Q: A tryptophan on the target, a Clostridium tetratricopeptide repeat protein, meets this nanobody's framework, CDR2 and CDR3. Both chains are numbered sequentially, without antibody conventions.

Target: MFDNYISIGRNFMTEKNYLKALKFFKKAYECKDGKEDIDLILDLAFLYDKIAHFDLAEKMYRRVLELDDTNAIAYYGLGIIYDDDEMYEEAIEYYKKAIENDNKYEKAYFFLANAYDELGNKKEAIKNYKEVLKLNPKDLWANANLGCIYDELEDTKLAL

Starting nanobody: QVQLQESGGGLVQAGGSLRLSCAASGTVAFIDSMGWYRQAPGKEREFVATILGRRVKIYADSVKGRFTISRDNAKNTVYLQMNSLKPEDTAVYYCAVGLDFSEIADYWGQGTQVTVSS

The two are predicted to dock like this:
Amino acid sequence: MFDNYISIGRNFMTEKNYLKALKFFKKAYECKDGKEDIDLILDLAFLYDKIAHFDLAEKMYRRVLELDDTNAIAYYGLGIIYDDDEMYEEAIEYYKKAIENDNKYEKAYFFLANAYDELGNKKEAIKNYKEVLKLNPKDLWANANLGCIYDELEDTKLAL
Amino acid sequence: QVQLQESGGGLVQAGGSLRLSCAASGTVAFIDSMGWYRQAPGKEREFVATILGRRVKIYADSVKGRFTISRDNAKNTVYLQMNSLKPEDTAVYYCAVGLDFSEIADYWGQGTQVTVSS
């Protein structure tokens, strides 16, 4: 039963049928070993975040870190939750931990850069958008934001 | 299973303004991005602006400072306020919705024509 619910839920995740994925992952979670399966807990945390159950999503990401304190996905997920609350300093620390545990985590670099930009730290924002572009040179959004930062800096320079 | 209803296009003189709207309905809880692309005659579709999640706004460099994107979360509606319009802004504008932070949209609107006359 557990393995079957996981397999069905994973298939729905691949199809982006998140409502059905959530249904089967909740069934798997109630099975004997479900509350200790890291990948299942990560999928539930992701899905709960998407339906705005933020407290439960945060609790589940933190449960993952109790089981595995090197989990980059859990750190990234906590970063997103705090970022959405405009708690940028906390979000930055979580994104950095995600990168420490996976230095190719493209999305962690992207949102780290954006959080630095929100705080006015253009130097760190540029640095981290460039890390996104090392991993994906054609990233539309990183290129757009980096261009906007450079234009802001050039405008400031011209105004002096 | 997201449906998109666009509105707000039309004809305007250069220097004028328009406000585009795109309302999403259906399975809206899973929307991670809402934004706008445009396609002028004989050109490829190009990025205009998007909101990632609830608040991260991204603009194409060509529209930054003239266009403002906003989102009404209660209505699942994204807006594009287009000011200081130029003839080169003439295009069909498409609403684009993503179910994750991917640049590949999962749903597209039918498009609304914006025509800026000199």

What else forms the site?

A: Besides that residue, Trp141, the target offers Phe110, Phe111, several acidic residues, and Lys16 and Lys50. Every structure and binding effect here is computed, not measured.

Q: The starting nanobody is the baseline. The first trial changes its phenylalanine 30 to leucine and phenylalanine 101 to tryptophan. The former touches target Tyr18, Leu19, Lys50 and Ile51, the latter Lys107 and Phe111. What happens to affinity?

A: It is predicted to stay about the same, so the baseline stands. Leu30 keeps target Tyr18 and Leu19 but loses Ile51, while Trp101 reaches target Ile80, perhaps an even trade.

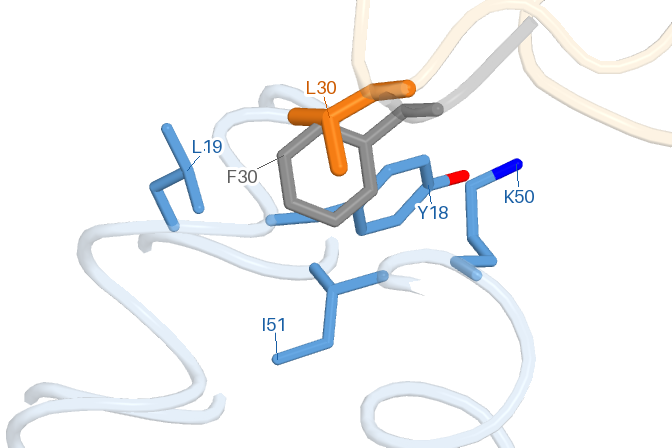
Phenylalanine 30 (old, gray) to leucine (new, orange), with target Tyr18, Leu19 and Lys50 (blue). The close-ups each come from a single predicted structure, whose polar contacts are dashed; the text follows the consensus of the predictions, so the two can differ.

Q: Does changing phenylalanine 30 to tyrosine and aspartate 100 to lysine gain or lose affinity? Asp100 forms a salt bridge with target Lys16.

A: It loses much predicted affinity, and no reliable pose emerges. Lysine may repel target Lys16, though the tyrosine could also contribute.

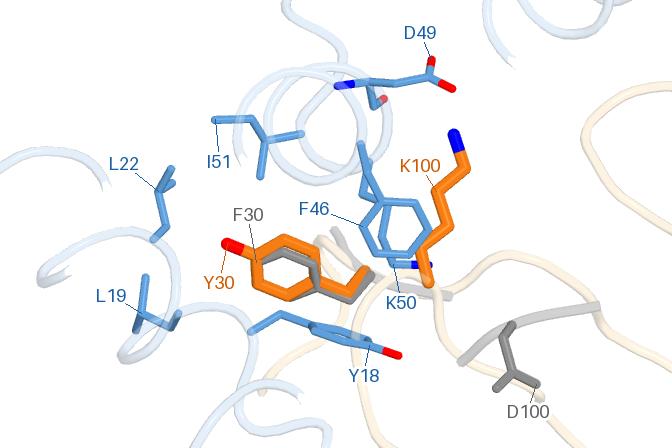
Phenylalanine 30 to tyrosine and aspartate 100 to lysine, overlaid on the baseline pose near target Tyr18 and Lys50.

Q: How does it bind with serine 102 to valine and glutamate 103 to glutamine? Ser102 grazes target Trp141; Glu103 meets target Asp139, Leu140 and Trp141.

A: About like the baseline in the model, so neither is kept. Gln103 still touches target Asp139; relief from repulsion may offset a lost hydrogen bond to target Leu140's backbone.

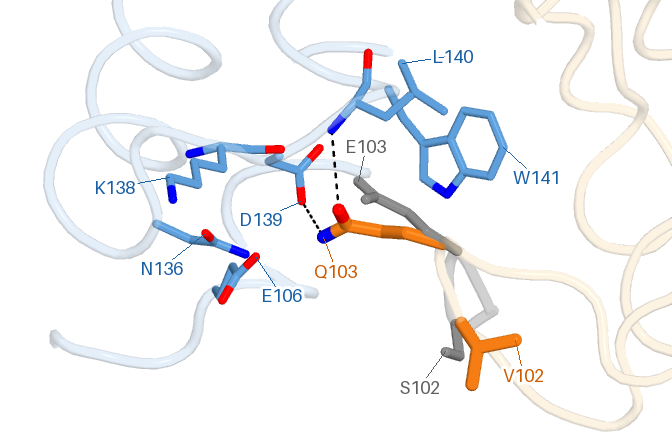
Serine 102 to valine and glutamate 103 to glutamine, near target Asp139 and Trp141.

Q: Up, down or flat for arginine 55 to asparagine and isoleucine 58 to methionine? Arg55 pairs with target Asp83 and Glu118; Ile58 lies against target Phe110, Trp141 and Asn145.

A: Down, by prediction. Met58 keeps those neighbors, while Asn55 only hydrogen-bonds to target Glu86, suggesting that the lost salt bridges matter.

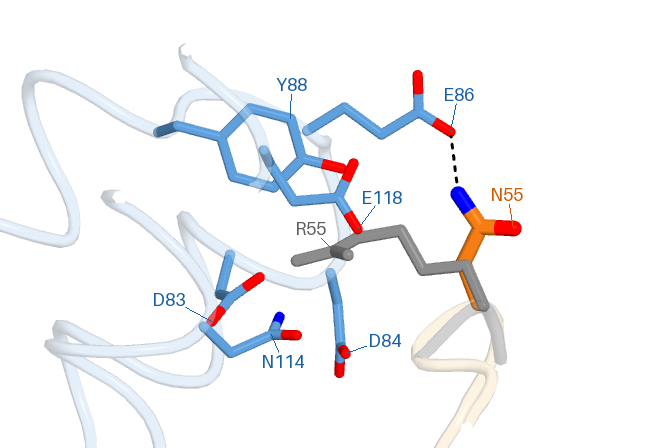
Arginine 55 to asparagine, near target Asp83, Glu86 and Glu118.

Q: Does phenylalanine 30 to alanine with leucine 52 to phenylalanine improve affinity? Leu52, in CDR2, nestles against target Phe110, Phe111 and Trp141.

A: No, predicted affinity is about equal, and the baseline stays. Ala30 keeps target Tyr18, but Phe52 makes no lasting contact. New packing by binder Phe101 may compensate.

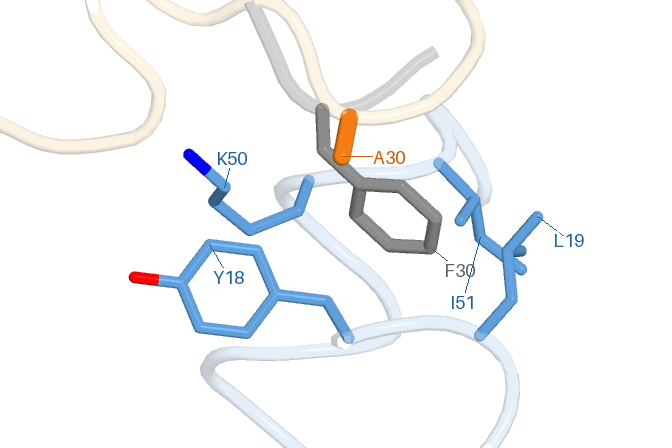
Phenylalanine 30 to alanine, near target Tyr18 and Lys50.

Q: What do leucine 99 to tyrosine and aspartate 106 to glutamate do to affinity? Both CDR3 residues meet target Lys16, the aspartate through a salt bridge.

A: They raise predicted affinity, making a new baseline. Tyr99 rests against target Lys16, Glu106 disengages, and binder Arg54 gains salt bridges to target Asp49 and Asp84. The benefit may be indirect.

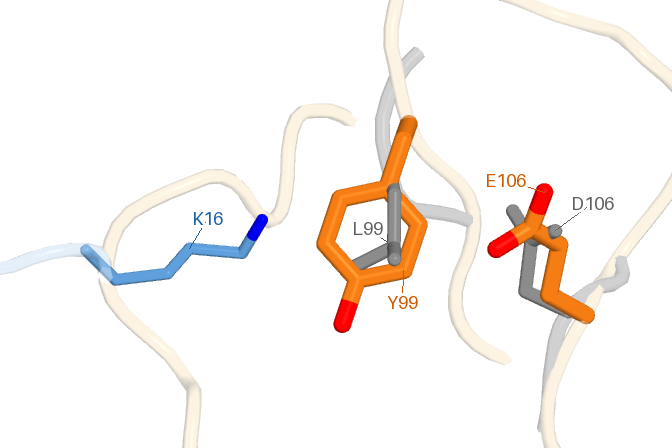
Leucine 99 to tyrosine and aspartate 106 to glutamate near target Lys16, with the old binder overlaid on the new pose.

Q: Take phenylalanine 30 to tryptophan, leucine 52 to methionine, tyrosine 99 to phenylalanine and phenylalanine 101 to isoleucine. Their target partners include Tyr18, Trp141, Lys16 and Phe111, respectively. Gain or loss?

A: A large predicted loss. Without a dependable pose, no single change can be blamed.

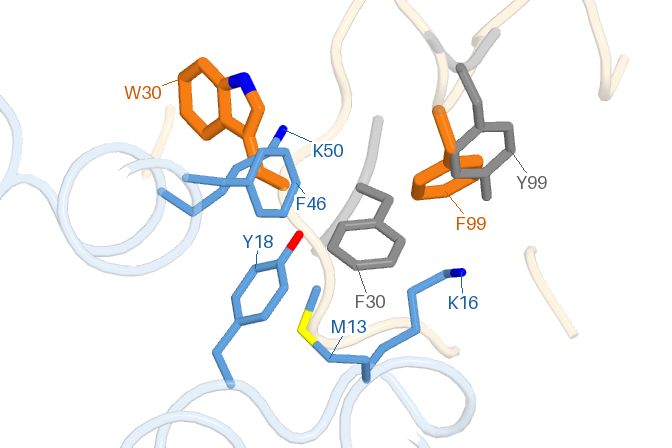
Phenylalanine 30 to tryptophan and tyrosine 99 to phenylalanine, overlaid on the baseline pose near target Lys16 and Tyr18.

Q: How does it bind with alanine 29 to arginine and aspartate 100 to glutamate? Ala29 brushes target Lys50; Asp100's backbone hydrogen-bonds to target Lys107.

A: Far more weakly than the baseline, as modelled. Neither replacement holds a contact, and arginine may suit these lysine-rich surroundings poorly.

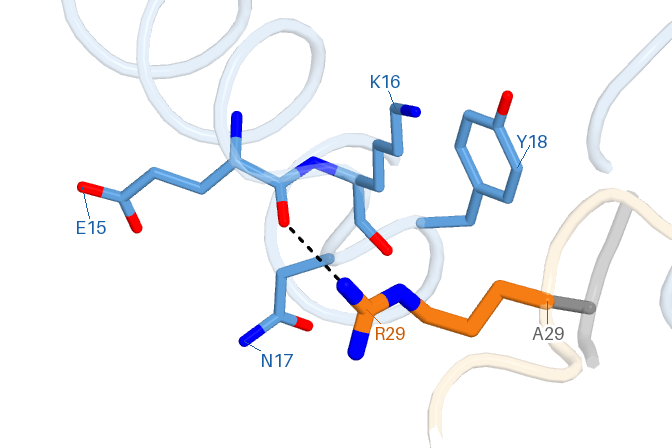
Alanine 29 to arginine, near target Lys16 and Tyr18.

Q: Is affinity better with leucine 52 to tyrosine and tyrosine 59 to tryptophan? Leu52 meets the target's aromatic cluster; Tyr59 skims target Ala144, Asn145 and Cys148.

A: No, predicted affinity is far poorer. Both keep the same neighbors, so the contacts leave this unexplained.

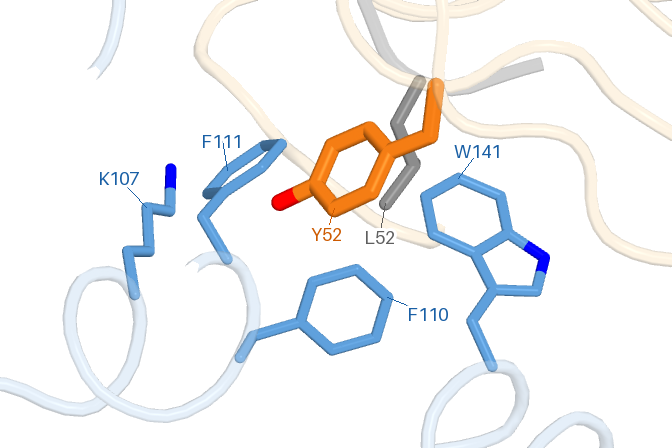
Leucine 52 to tyrosine, near target Phe110, Phe111 and Trp141.

Q: Up, down or flat for serine 33 to leucine and arginine 54 to valine? Ser33 grazes target Trp141; Arg54 pairs with target Asp49 and Asp84.

A: Sharply down in the prediction, with no trustworthy pose. Valine cannot form those salt bridges, and leucine might crowd the tryptophan.

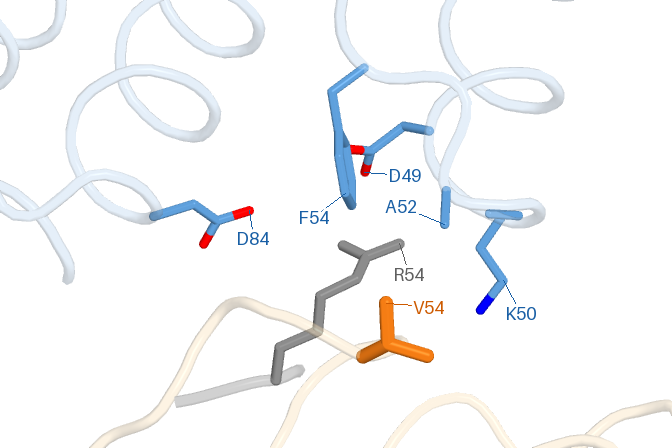
Arginine 54 to valine, near target Asp49 and Asp84.

Q: What do phenylalanine 30 to leucine and leucine 52 to aspartate do to affinity? Phe30 touches target Tyr18 and Lys50; Leu52 faces the target's aromatic cluster.

A: They greatly lower predicted affinity and leave the pose uncertain. Leu30 is tolerated in the first trial, so placing a charge against aromatic rings is the likelier cause.

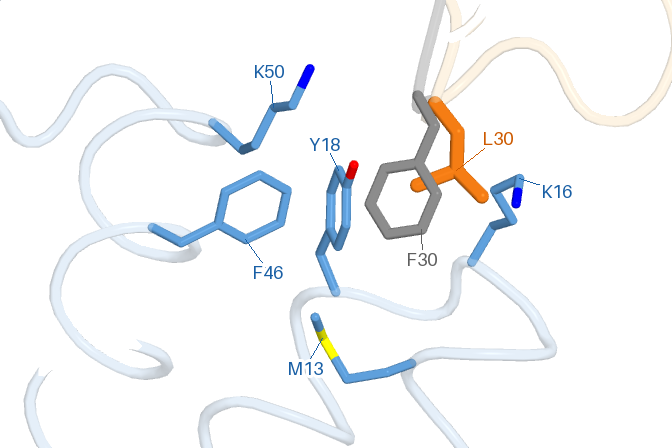
Phenylalanine 30 to leucine, overlaid on the baseline pose near target Tyr18 and Lys50.

Q: Gain or loss for valine 56 to isoleucine and glutamate 103 to histidine? Val56 touches target Phe111 and Asn114; Glu103 sits beside target Asp139.

A: A predicted gain, and both join the baseline. Ile56 keeps its partners, and His103 lies against target Asp139 and Trp141. Fuller packing or reduced charge repulsion could explain it.

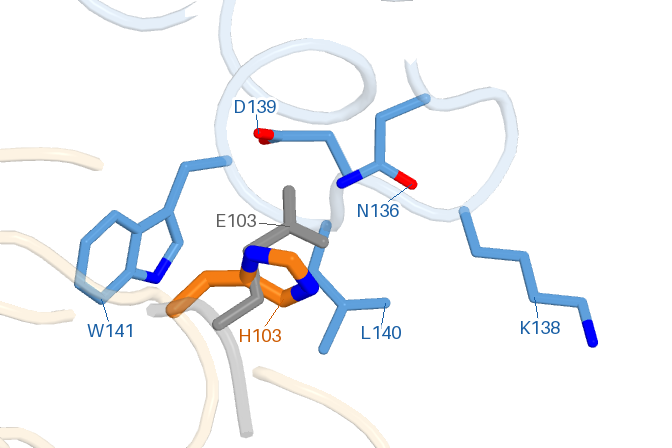
Glutamate 103 to histidine, near target Asp139 and Trp141.

Q: How does it bind with valine 28 to threonine and isoleucine 58 to valine? Val28 has no stable contact; Ile58 touches target Trp141 and Asn145.

A: More tightly in the model, so both are kept. Thr28 stays free and Val58 retains both partners. Binder Ala29 now reaches target Lys16 and Tyr18, suggesting a subtle reseating.

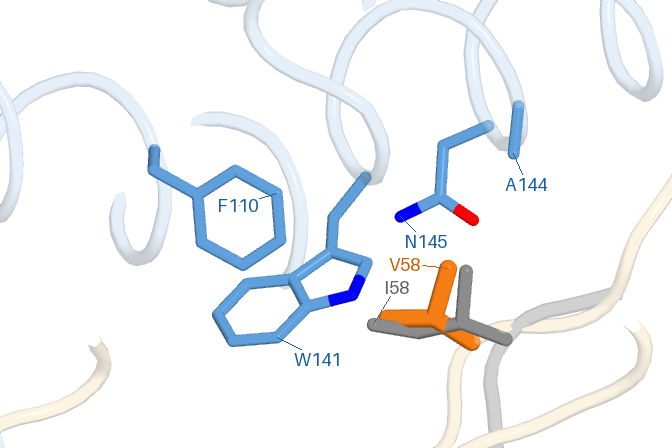
Isoleucine 58 to valine, near target Trp141 and Asn145.

Q: Does leucine 52 to isoleucine with tyrosine 99 to leucine improve affinity? The old residues touch the target's aromatic cluster and Lys16, respectively.

A: No, predicted affinity is much poorer. Those contacts persist, and Leu99's backbone bonds to target Lys50. Packing lost at binder Ala29, Tyr37 and Phe47 may be responsible.

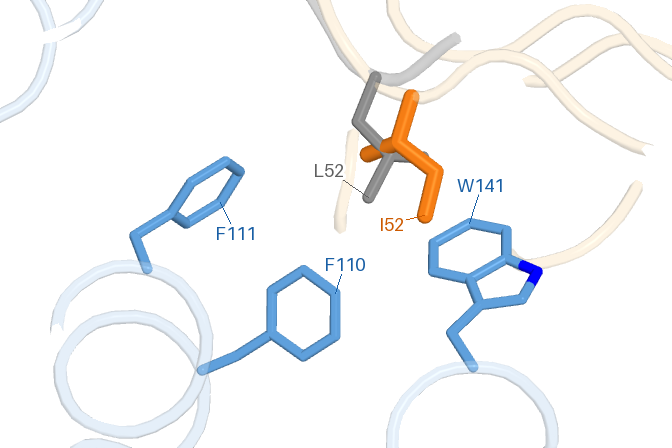
Leucine 52 to isoleucine, near target Phe110, Phe111 and Trp141.

Q: Up, down or flat for arginine 55 to lysine and tyrosine 99 to valine? Arg55 bonds to target Glu86 and Asp84's backbone; Tyr99 leans on target Lys16.

A: Far down, as computed. Lys55 scarcely reaches those acids, and Val99 leaves target Lys16. Charge alone may not replace arginine's reach and hydrogen bonding.

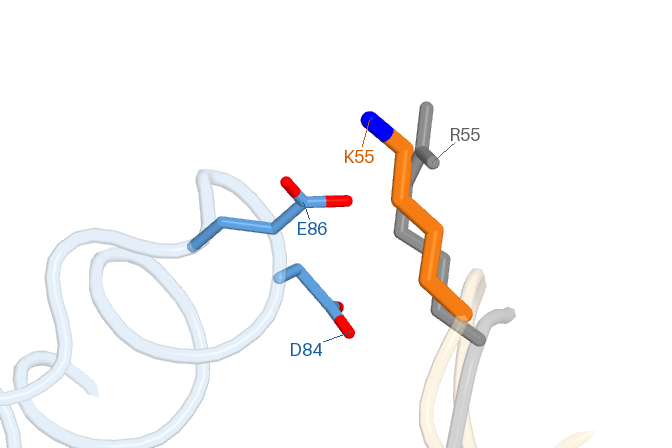
Arginine 55 to lysine, near target Asp84 and Glu86.

Q: Take leucine 52 to isoleucine, glycine 53 to arginine, tyrosine 99 to leucine and isoleucine 104 to tyrosine. Leu52 and Tyr99 sit as before; Gly53 and Ile104 lack lasting target contacts. What happens to affinity?

A: Predicted affinity rises, and all four enter the baseline. Arg53 forms salt bridges with target Asp49 and Asp84. Tyr104 hydrogen-bonds to target Asp139 and covers Leu140 and Trp141. The other two changes fare badly without them, so the credit goes to this pair, probably for engaging idle positions.

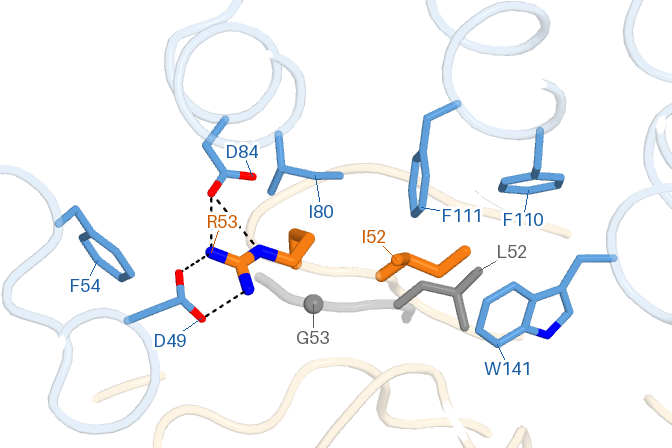
Leucine 52 to isoleucine and glycine 53 to arginine, near target Asp49, Asp84 and Trp141.

Q: Gain or loss for serine 33 to proline, threonine 50 to proline, leucine 99 to glycine and tyrosine 107 to phenylalanine? The first two touch target Trp141; the others lie by target Lys16.

A: A heavy predicted loss, with no credible pose. Prolines may distort the nanobody's strands, and glycine may loosen CDR3.

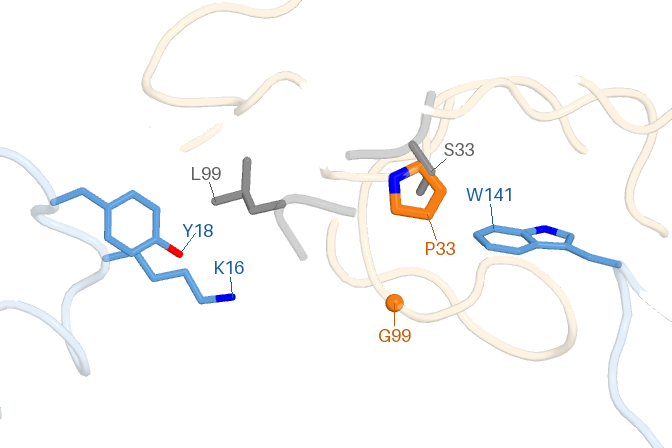
Leucine 99 to glycine and serine 33 to proline, overlaid on the baseline pose near target Lys16 and Trp141.

Q: How does it bind with arginine 54 to threonine and glutamate 106 to alanine? They now form salt bridges with target Asp85 and Lys16, respectively.

A: Far more weakly, by prediction. Neither replacement engages the target, and binder Tyr104 loses target Asp139. Any of these losses could contribute.

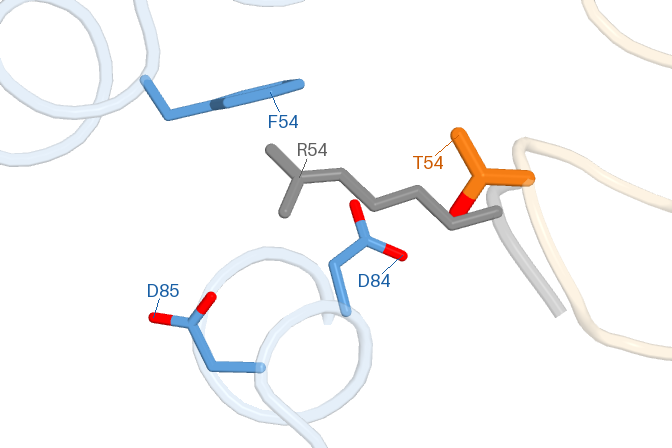
Arginine 54 to threonine, near target Asp84 and Asp85.

Q: Which design comes out best?

A: The current baseline, predicted to bind far better than the start. It carries Thr28, Ile52, Arg53, Ile56, Val58, His103, Tyr104 and Glu106.

Its sequence: QVQLQESGGGLVQAGGSLRLSCAASGTTAFIDSMGWYRQAPGKEREFVATIIRRRIKVYADSVKGRFTISRDNAKNTVYLQMNSLKPEDTAVYYCAVGLDFSHYAEYWGQGTQVTVSS

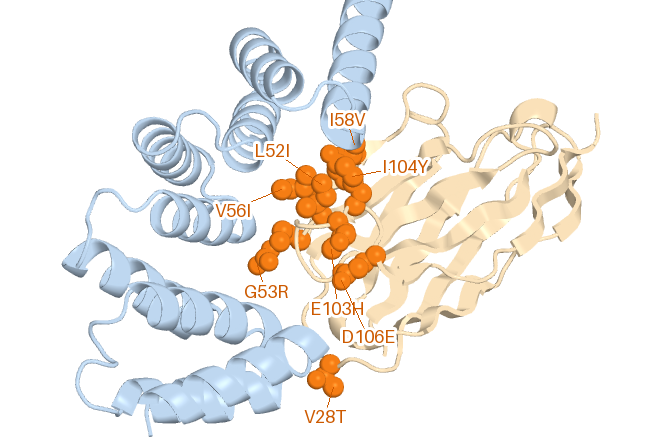
The final complex, with the target pale blue, the binder pale orange and changed side chains as orange spheres.

Q: What does this target want from a binder?

A: The predictions favor aliphatic side chains at binder positions 52, 56 and 58, with aromatic Phe47, Phe101 and Tyr104, around target Phe110, Phe111 and Trp141. They favor arginines at binder positions 53 to 55, facing target Asp49, Asp84, Asp85 and Glu86, and an acid within reach of target Lys16. Binder position 30 seems to tolerate smaller residues.

They disfavor removing those arginines, replacing binder Asp100, putting a charge at position 52 or adding prolines opposite target Trp141. Each warning is an inference from changes made in combination.